The target is a BRO-N domain-containing protein from Gammaproteobacteria.

Target sequence: VNVREVYLNGDPWFVAKDVCAALELTNSRTALQMLDDDEKGVNLTYTPGGNQNMRIISESGLYKLIARSRKATTPGTFAHRFSHWVFRNVIPG

Starting nanobody, numbered sequentially along the chain: EVQLVESGGGLVQAGGSLRLSCAASGFISDYNITYWYRQAPGKEREWVAAIIGRRYTDYADSVKGRFTISRDNSKNTVYLQMNSLKPEDTAVYYCNVLDYSSDGGYYDYWGQGTQVTVSS

Here is the predicted structure of the unmutated complex.
């Protein structure tokens, strides 16, 4: 599953639905409640079915969801492979 | 083999402060999550705080604003500064490091724990 990115003022933001799917989180509203207000927003996102207003999360919001997800920190899951990619490619060294 | 050693625990009166240390005895990559967990007698181990990579931090609601997690890479050590301590903070505190290797592997290290006791 690819996670769609949106850049706001040069900073990457991520479509929340895609992140939750990648982390195998079934209730994205509950997951997003743990984030600060400046870590979440709404943005117009292009989809195969047309344009949609979709919830987005900041880079720091993405890291917090990963850190709190047991599946993202459990080897052998798709969520773990996604979190590994994020650590190696998104989080600055 | 990497070993984690926690230190800095002890007995403190309510309202006081302690700083816990988690020192690693080997190489841990920059691509890691370090957690503090705690476990009170008769209770399940609970998450307290996380430092993600170099600088992103996160906290359980029960400690937010009172505890601060930080890292000193030159000493290969992660700290937990605990202020405004309450009797309900009494627990054994454990350090946990999840180290993501460059080849897709993954290491999960735990320390032995350090006791924190907060008297009223």

All structures and outcomes here come from computer prediction, and none has been measured in an experiment.

## Mutant 1: positions 31 and 52

The nanobody receives Tyr31 to Glu in CDR1 and Ile52 to Arg in CDR2. Tyr31 rests against target Phe87 and Arg88, and Ile52 against target Tyr63, Ala67 and Phe87. The result is a predicted loss, so the starting design stays. The mutant cannot be placed reliably on the target. Charges probably suit this largely nonpolar surface poorly, although either replacement could be responsible.

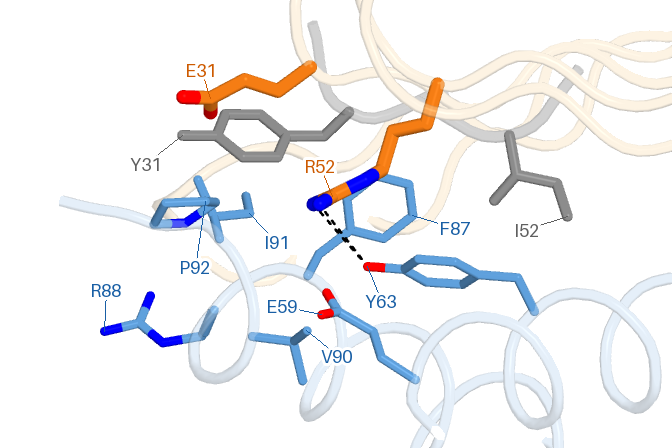
Tyr31 to Glu and Ile52 to Arg, with old side chains in gray, new ones in orange and target residues, including Tyr63, Phe87 and Arg88, in blue. The close-ups each come from a single predicted structure, whose polar contacts are dashed; some don't hold up in repeat predictions, and the text doesn't count them.

## Mutant 2: positions 54 and 98

Arg54 to Ser changes a CDR2 residue that only grazes target Gly93, while Leu98 to Asp changes a CDR3 residue lying against target Thr73. Together they are expected to hurt and are discarded. The binding geometry becomes uncertain. Burying a carboxylate in place of leucine may be costly, but the effect of the serine cannot be separated out.

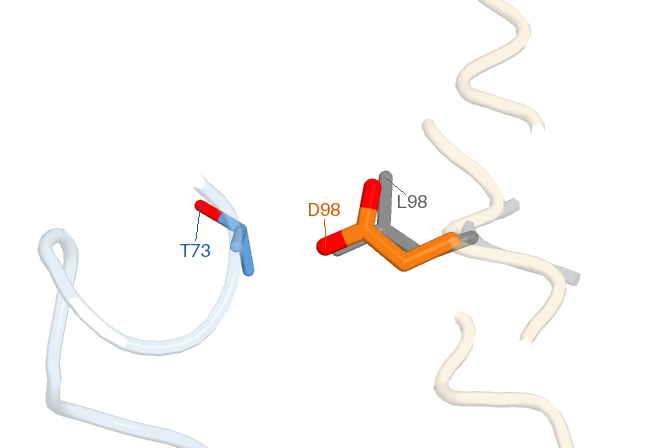
Leu98 to Asp beside target Thr73.

## Mutant 3: positions 35 and 100

This mutant combines Tyr35 to Ser with Tyr100 to Phe. In CDR1, Tyr35 contacts target Ala67 and hydrogen-bonds to its backbone, while Tyr100 in CDR3 lies against target His80, His84 and Phe87. The pair is predicted to destabilize the complex and is not kept. No dependable arrangement emerges. Serine is probably too short to reach Ala67, and phenylalanine lacks tyrosine's hydroxyl, so both could contribute.

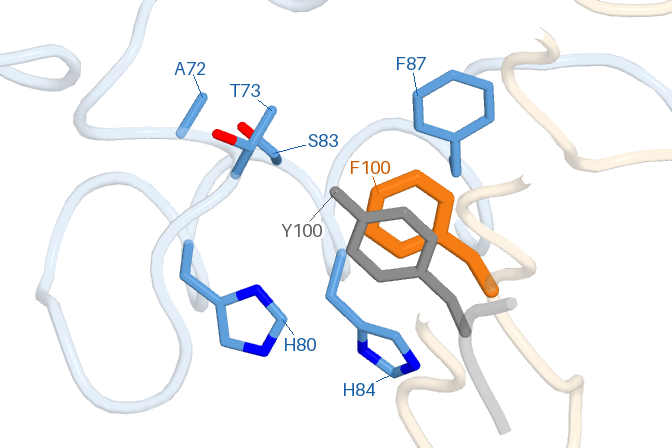
Tyr100 to Phe near target His80, His84 and Phe87.

## Mutant 4: position 107

Tyr107 to Gly removes a CDR3 side chain with no persistent target contact. The prediction is essentially unchanged, and the starting design stays. Glycine also makes no lasting contact, though the nanobody's Tyr100 now touches target Ser83. The ring at 107 appears dispensable for the interface.

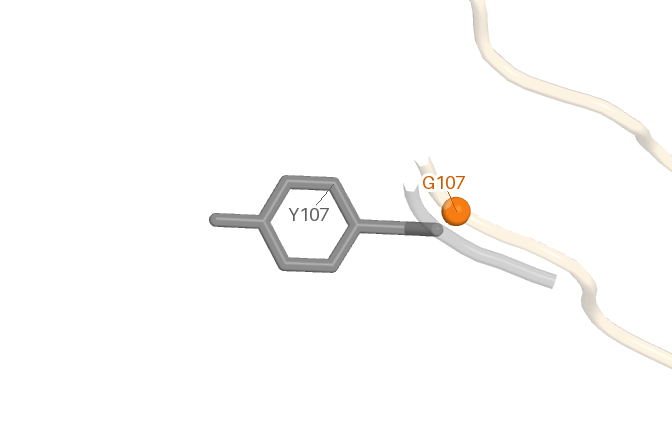
Tyr107 to Gly, with no target residue near enough to draw.

## Mutant 5: positions 58 and 100

Asp58 to Tyr is paired with Tyr100 to Phe. Asp58, in CDR2, touches target Lys64 and forms a salt bridge with target Arg68, and Tyr100 meets target His80, His84 and Phe87. A predicted loss follows, and both replacements are dropped. The modelled placement is unreliable. Removing the charge that pairs with Arg68 is a plausible cause, as is removing the hydroxyl at 100.

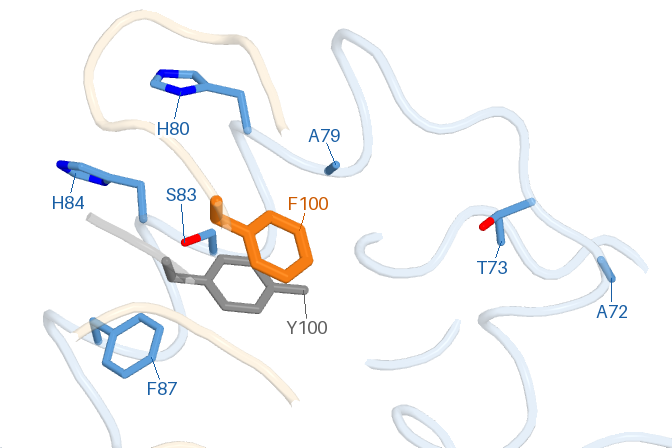
Tyr100 to Phe among target residues including Ala72, His80, His84 and Phe87.

## Mutant 6: positions 31 and 32

Tyr31 to Ile and Asn32 to Tyr alter neighbors in CDR1. Tyr31 contacts target Phe87 and Arg88, whereas Asn32 only brushes Phe87. The combination is expected to hurt and is set aside. With no trustworthy structure, the contacts offer no explanation, though a branched residue beside a new ring might disturb the loop.

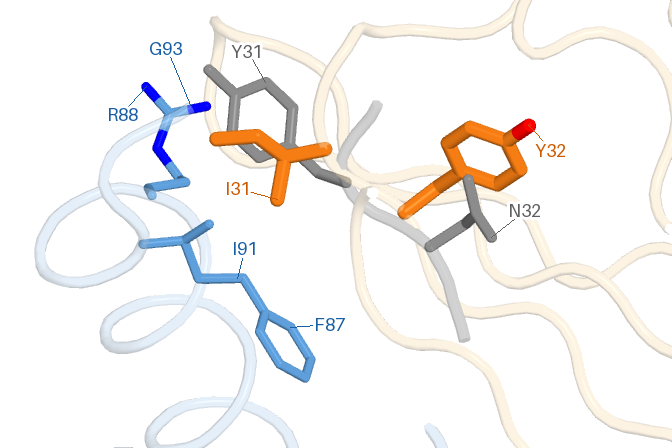
Tyr31 to Ile and Asn32 to Tyr near target Phe87, Arg88 and Ile91.

## Mutant 7: position 33

Ile33 to Trp enlarges a CDR1 side chain that sits against target Ala67 and Phe87. This replacement is predicted to destabilize the complex, leaving the starting design in place. The nanobody no longer docks with confidence. Since both residues are hydrophobic, the likely problem is that the indole is too bulky for this space.

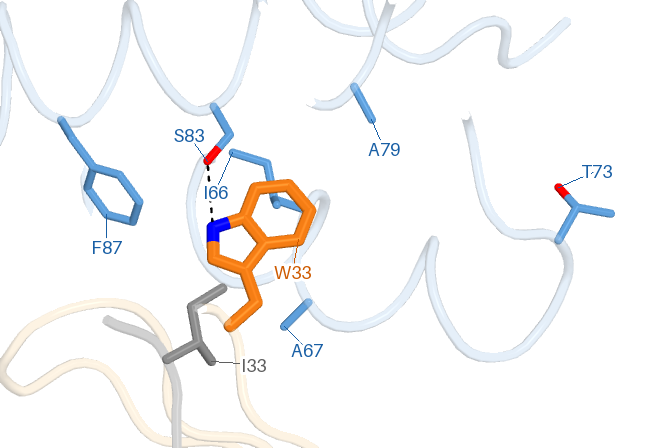
Ile33 to Trp near target Ile66, Ala67 and Phe87.

## Mutant 8: positions 32 and 53

Asn32 to Ser in CDR1 accompanies Gly53 to Pro in CDR2. Both original residues make only glancing contact with target Phe87. No appreciable change is predicted, and neither is retained. Ser32 still skims Phe87, Pro53 has no consistent contact, and the nanobody's Lys64 comes near the like-charged target Arg68. Little packing seems to be gained or surrendered.

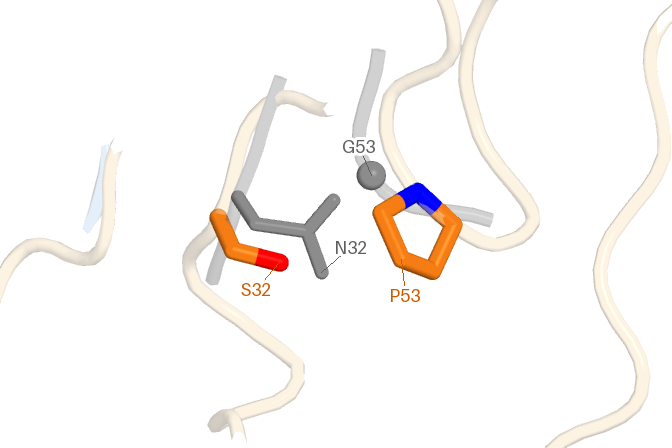
Asn32 to Ser and Gly53 to Pro, with no target residue within drawing range.

## Mutant 9: position 104

Gly104 to Pro restricts the CDR3 backbone at a point just touching target His84. The predicted effect is neutral, so the starting design stays. Proline is equally peripheral, and the backbone of the nanobody's Ser102 gains a hydrogen bond to His84. The loop apparently accepts the restriction without benefiting from it.

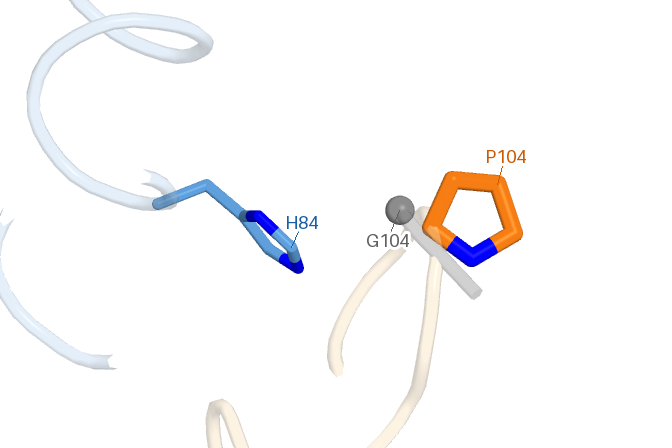
Gly104 to Pro beside target His84.

## Mutant 10: positions 53 and 106

Here Gly53 to Leu joins Tyr106 to Thr. Gly53 scarcely reaches target Phe87, while Tyr106 in CDR3 contacts target Pro75 and His80 and hydrogen-bonds to the backbone of target Thr73. The result is a predicted gain, making this the best design so far.

Leu53 lies against target Tyr63 and Phe87, and Thr106 touches and hydrogen-bonds to His80. Elsewhere in the nanobody, Ile52 reaches target Lys64, the Gly105 backbone bonds to target His84, and Tyr100 leaves His80. Added nonpolar packing and a reseated CDR3 could both contribute.

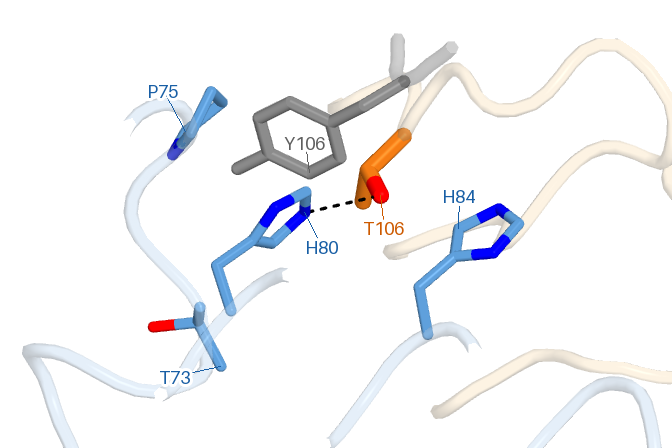
Tyr106 to Thr near target Thr73, Pro75, His80 and His84.

## Mutant 11: position 53

Leu53 to Ile reshapes the side chain contacting target Tyr63 and Phe87. It is expected to help and is carried forward. Isoleucine keeps those partners and adds target Pro92, while the nanobody's Tyr100 gains a hydrogen bond to the backbone of target Ala72. Branching closer to the backbone probably gives a better fit between the aromatic rings and the proline.

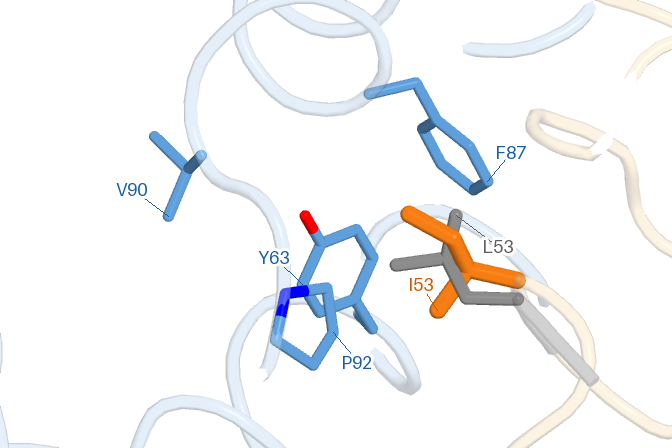
Leu53 to Ile among target Tyr63, Phe87, Val90 and Pro92.

## Mutant 12: position 98

Leu98 to Ile changes the CDR3 residue resting on target Thr73. It is predicted to stabilize the complex and joins the best design so far. Ile98 has the same partner, so the contacts do not explain the gain. Isoleucine may fit more snugly or favor an extended backbone at the base of the loop.

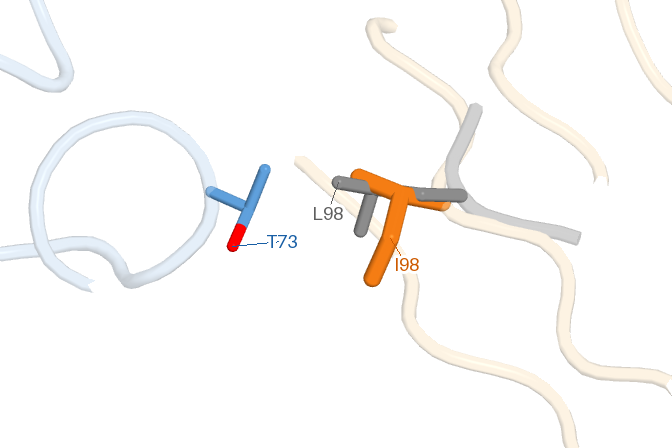
Leu98 to Ile beside target Thr73.

## Mutant 13: position 58

Asp58 to Tyr is now made alone, at the residue that touches target Lys64 and pairs with target Arg68. The predicted loss is large, and aspartate stays. Tyrosine still contacts Lys64, but the salt bridge disappears. These basic target residues apparently need a negative partner, for which an uncharged ring is a poor substitute.

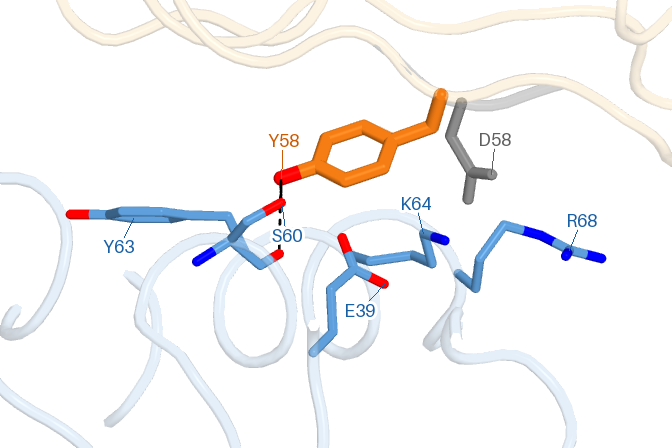
Asp58 to Tyr near target Lys64 and Arg68.

## Mutant 14: position 35

Tyr35 to Trp replaces the CDR1 residue that contacts target Ala67 and hydrogen-bonds to its backbone. The change is expected to hurt and is not adopted. Tryptophan preserves the packing but loses the hydrogen bond. Tyrosine probably holds its hydroxyl at a distance and angle that neither the indole nor the earlier, shorter serine can reproduce.

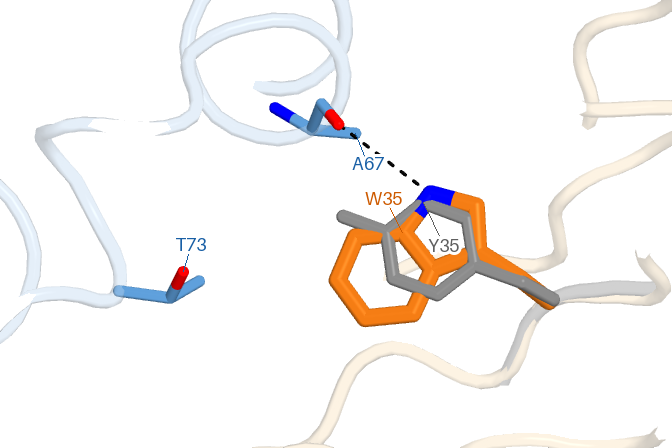
Tyr35 to Trp near target Ala67 and Thr73.

## Mutant 15: positions 58 and 105

Asp58 to Tyr is combined with Gly105 to Thr. Asp58 engages target Lys64 and Arg68, and the Gly105 backbone in CDR3 hydrogen-bonds to target His84. The mutant is predicted to destabilize the complex greatly and is discarded.

Tyr58 touches Lys64 and hydrogen-bonds to the side chain and backbone of target Ser60, but the salt bridge is gone. Thr105 only grazes His84, and the nanobody's Ile52 loses target Lys64 and Ala67. Because Tyr58 alone gives a large predicted loss, it probably accounts for much of this one, despite its new bonds.

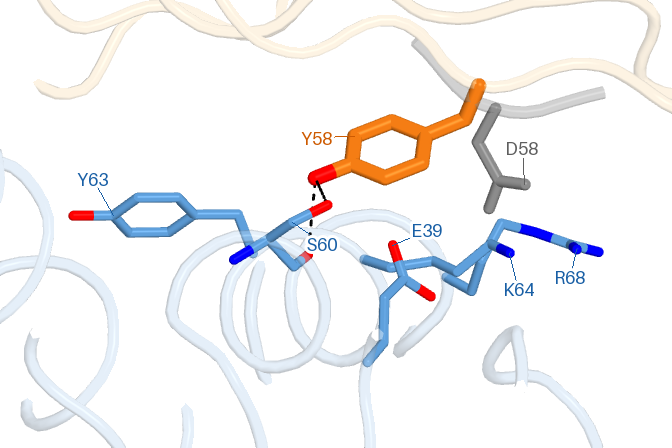
Asp58 to Tyr near target Ser60, Lys64 and Arg68.

## Mutant 16: positions 52 and 101

Ile52 to Val shortens a side chain touching target Tyr63, Lys64, Ala67 and Phe87. Ser101 to Leu changes a CDR3 residue whose backbone bonds to target His84. The prediction stays about level, and the best design so far stands.

Val52 retains only Tyr63 and Phe87, and the nanobody's Thr106 stops packing against target His80. Leu101 keeps its hydrogen bond, which needs no particular side chain. Both replacements may be harmless, or their effects may cancel.

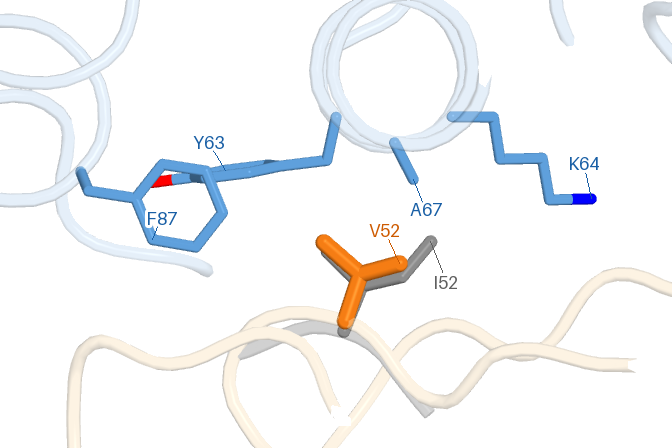
Ile52 to Val near target Tyr63, Lys64, Ala67 and Phe87.

## Mutant 17: position 102

Ser102 to Glu introduces an acid where CDR3 lightly touches target Arg88. The predicted difference is negligible, so serine stays. Glutamate lies against Arg88 without forming a salt bridge. Opposite charges at the rim may gain little when water competes for them.

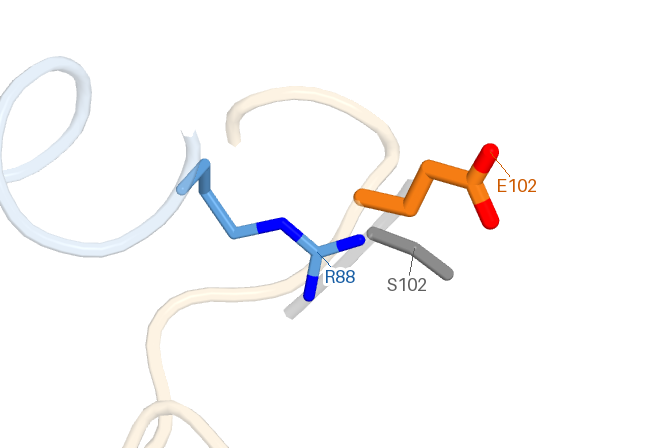
Ser102 to Glu beside target Arg88.

## Mutant 18: positions 31 and 101

Tyr31 to Ala is made with Ser101 to Leu. Tyr31 now contacts target Phe87, Arg88 and Ile91, and the Ser101 backbone bonds to target His84. A predicted gain makes this the best design so far.

Ala31 keeps Phe87 and Arg88, Leu101 keeps the backbone bond, and the nanobody's Thr106 again loses its packing on target His80. These contacts do not account for the gain. A small residue may let CDR1 settle more comfortably, but neither replacement is tested alone, so the credit belongs to the pair.

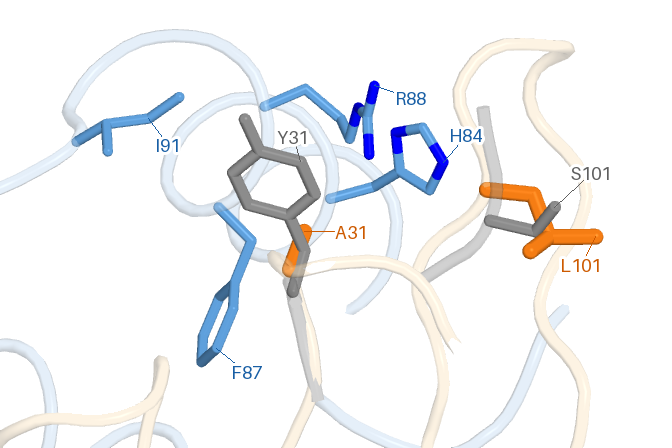
Tyr31 to Ala and Ser101 to Leu near target His84, Phe87, Arg88 and Ile91.

## Mutant 19: positions 33 and 52

Ile33 to Arg and Ile52 to Met alter residues that both contact target Ala67 and Phe87, with Ile52 also reaching target Tyr63 and Lys64. The pair is expected to hurt severely and is rejected. No credible docked structure results. A long, charged arginine probably fits poorly in this nonpolar space, though the flexible methionine may add to the loss.

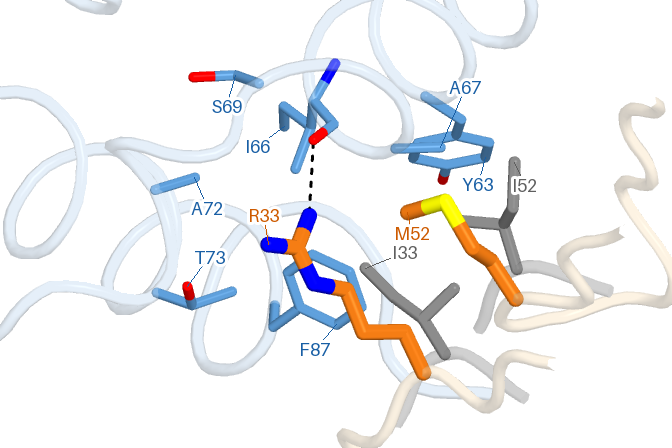
Ile33 to Arg and Ile52 to Met near target Tyr63, Ala67 and Phe87.

## The final design and the target's preferences

Mutant 18 is the best overall, with a confidently modelled interface and a large predicted gain over the start. It carries Tyr31 to Ala, Gly53 to Ile, Leu98 to Ile, Ser101 to Leu and Tyr106 to Thr.

Final sequence: EVQLVESGGGLVQAGGSLRLSCAASGFISDANITYWYRQAPGKEREWVAAIIIRRYTDYADSVKGRFTISRDNSKNTVYLQMNSLKPEDTAVYYCNVIDYLSDGGTYDYWGQGTQVTVSS

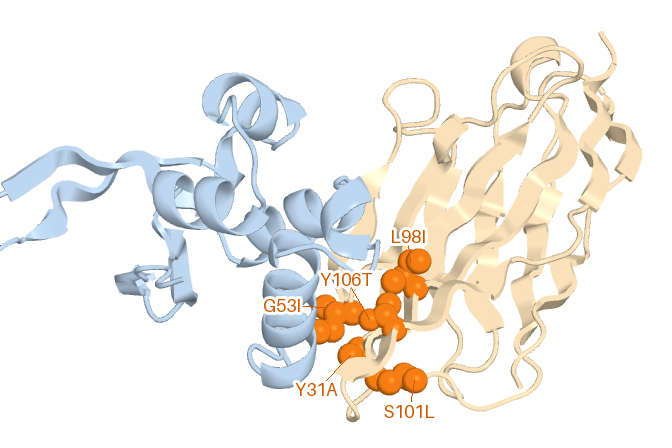
The final complex, with the target in pale blue, the nanobody in pale orange and side chains that differ from the start as orange spheres.

The predictions favor medium-sized, branched hydrophobic side chains against the helical surface formed by target Tyr63, Ala67 and Phe87. The nanobody supplies isoleucines at 33, 52 and 53, the last extending to target Pro92. Isoleucine is also preferred to leucine at nanobody position 98, against target Thr73.

Around this patch, they favor well-placed polar groups, most clearly the nanobody's Asp58 paired with target Arg68 and its Tyr35 bonded to the backbone of target Ala67. Nanobody Tyr100 packs against target Ser83, His84 and Phe87 and bonds to the Ala72 backbone, although its hydroxyl is never tested separately. The CDR3 backbone at 101 and 105 bonds to target His84, and nanobody Thr106 to target His80. Ala31, Leu101 and Thr106 in the nanobody are supported only as members of pairs.

The predictions argue against tryptophan at nanobody positions 33 and 35, and strongly against trading Asp58 for tyrosine. Less certainly, since those replacements come in pairs, they disfavor charges at 31, 33, 52 and 98. The replacements at 102, 104 and 107 are predicted to make little difference.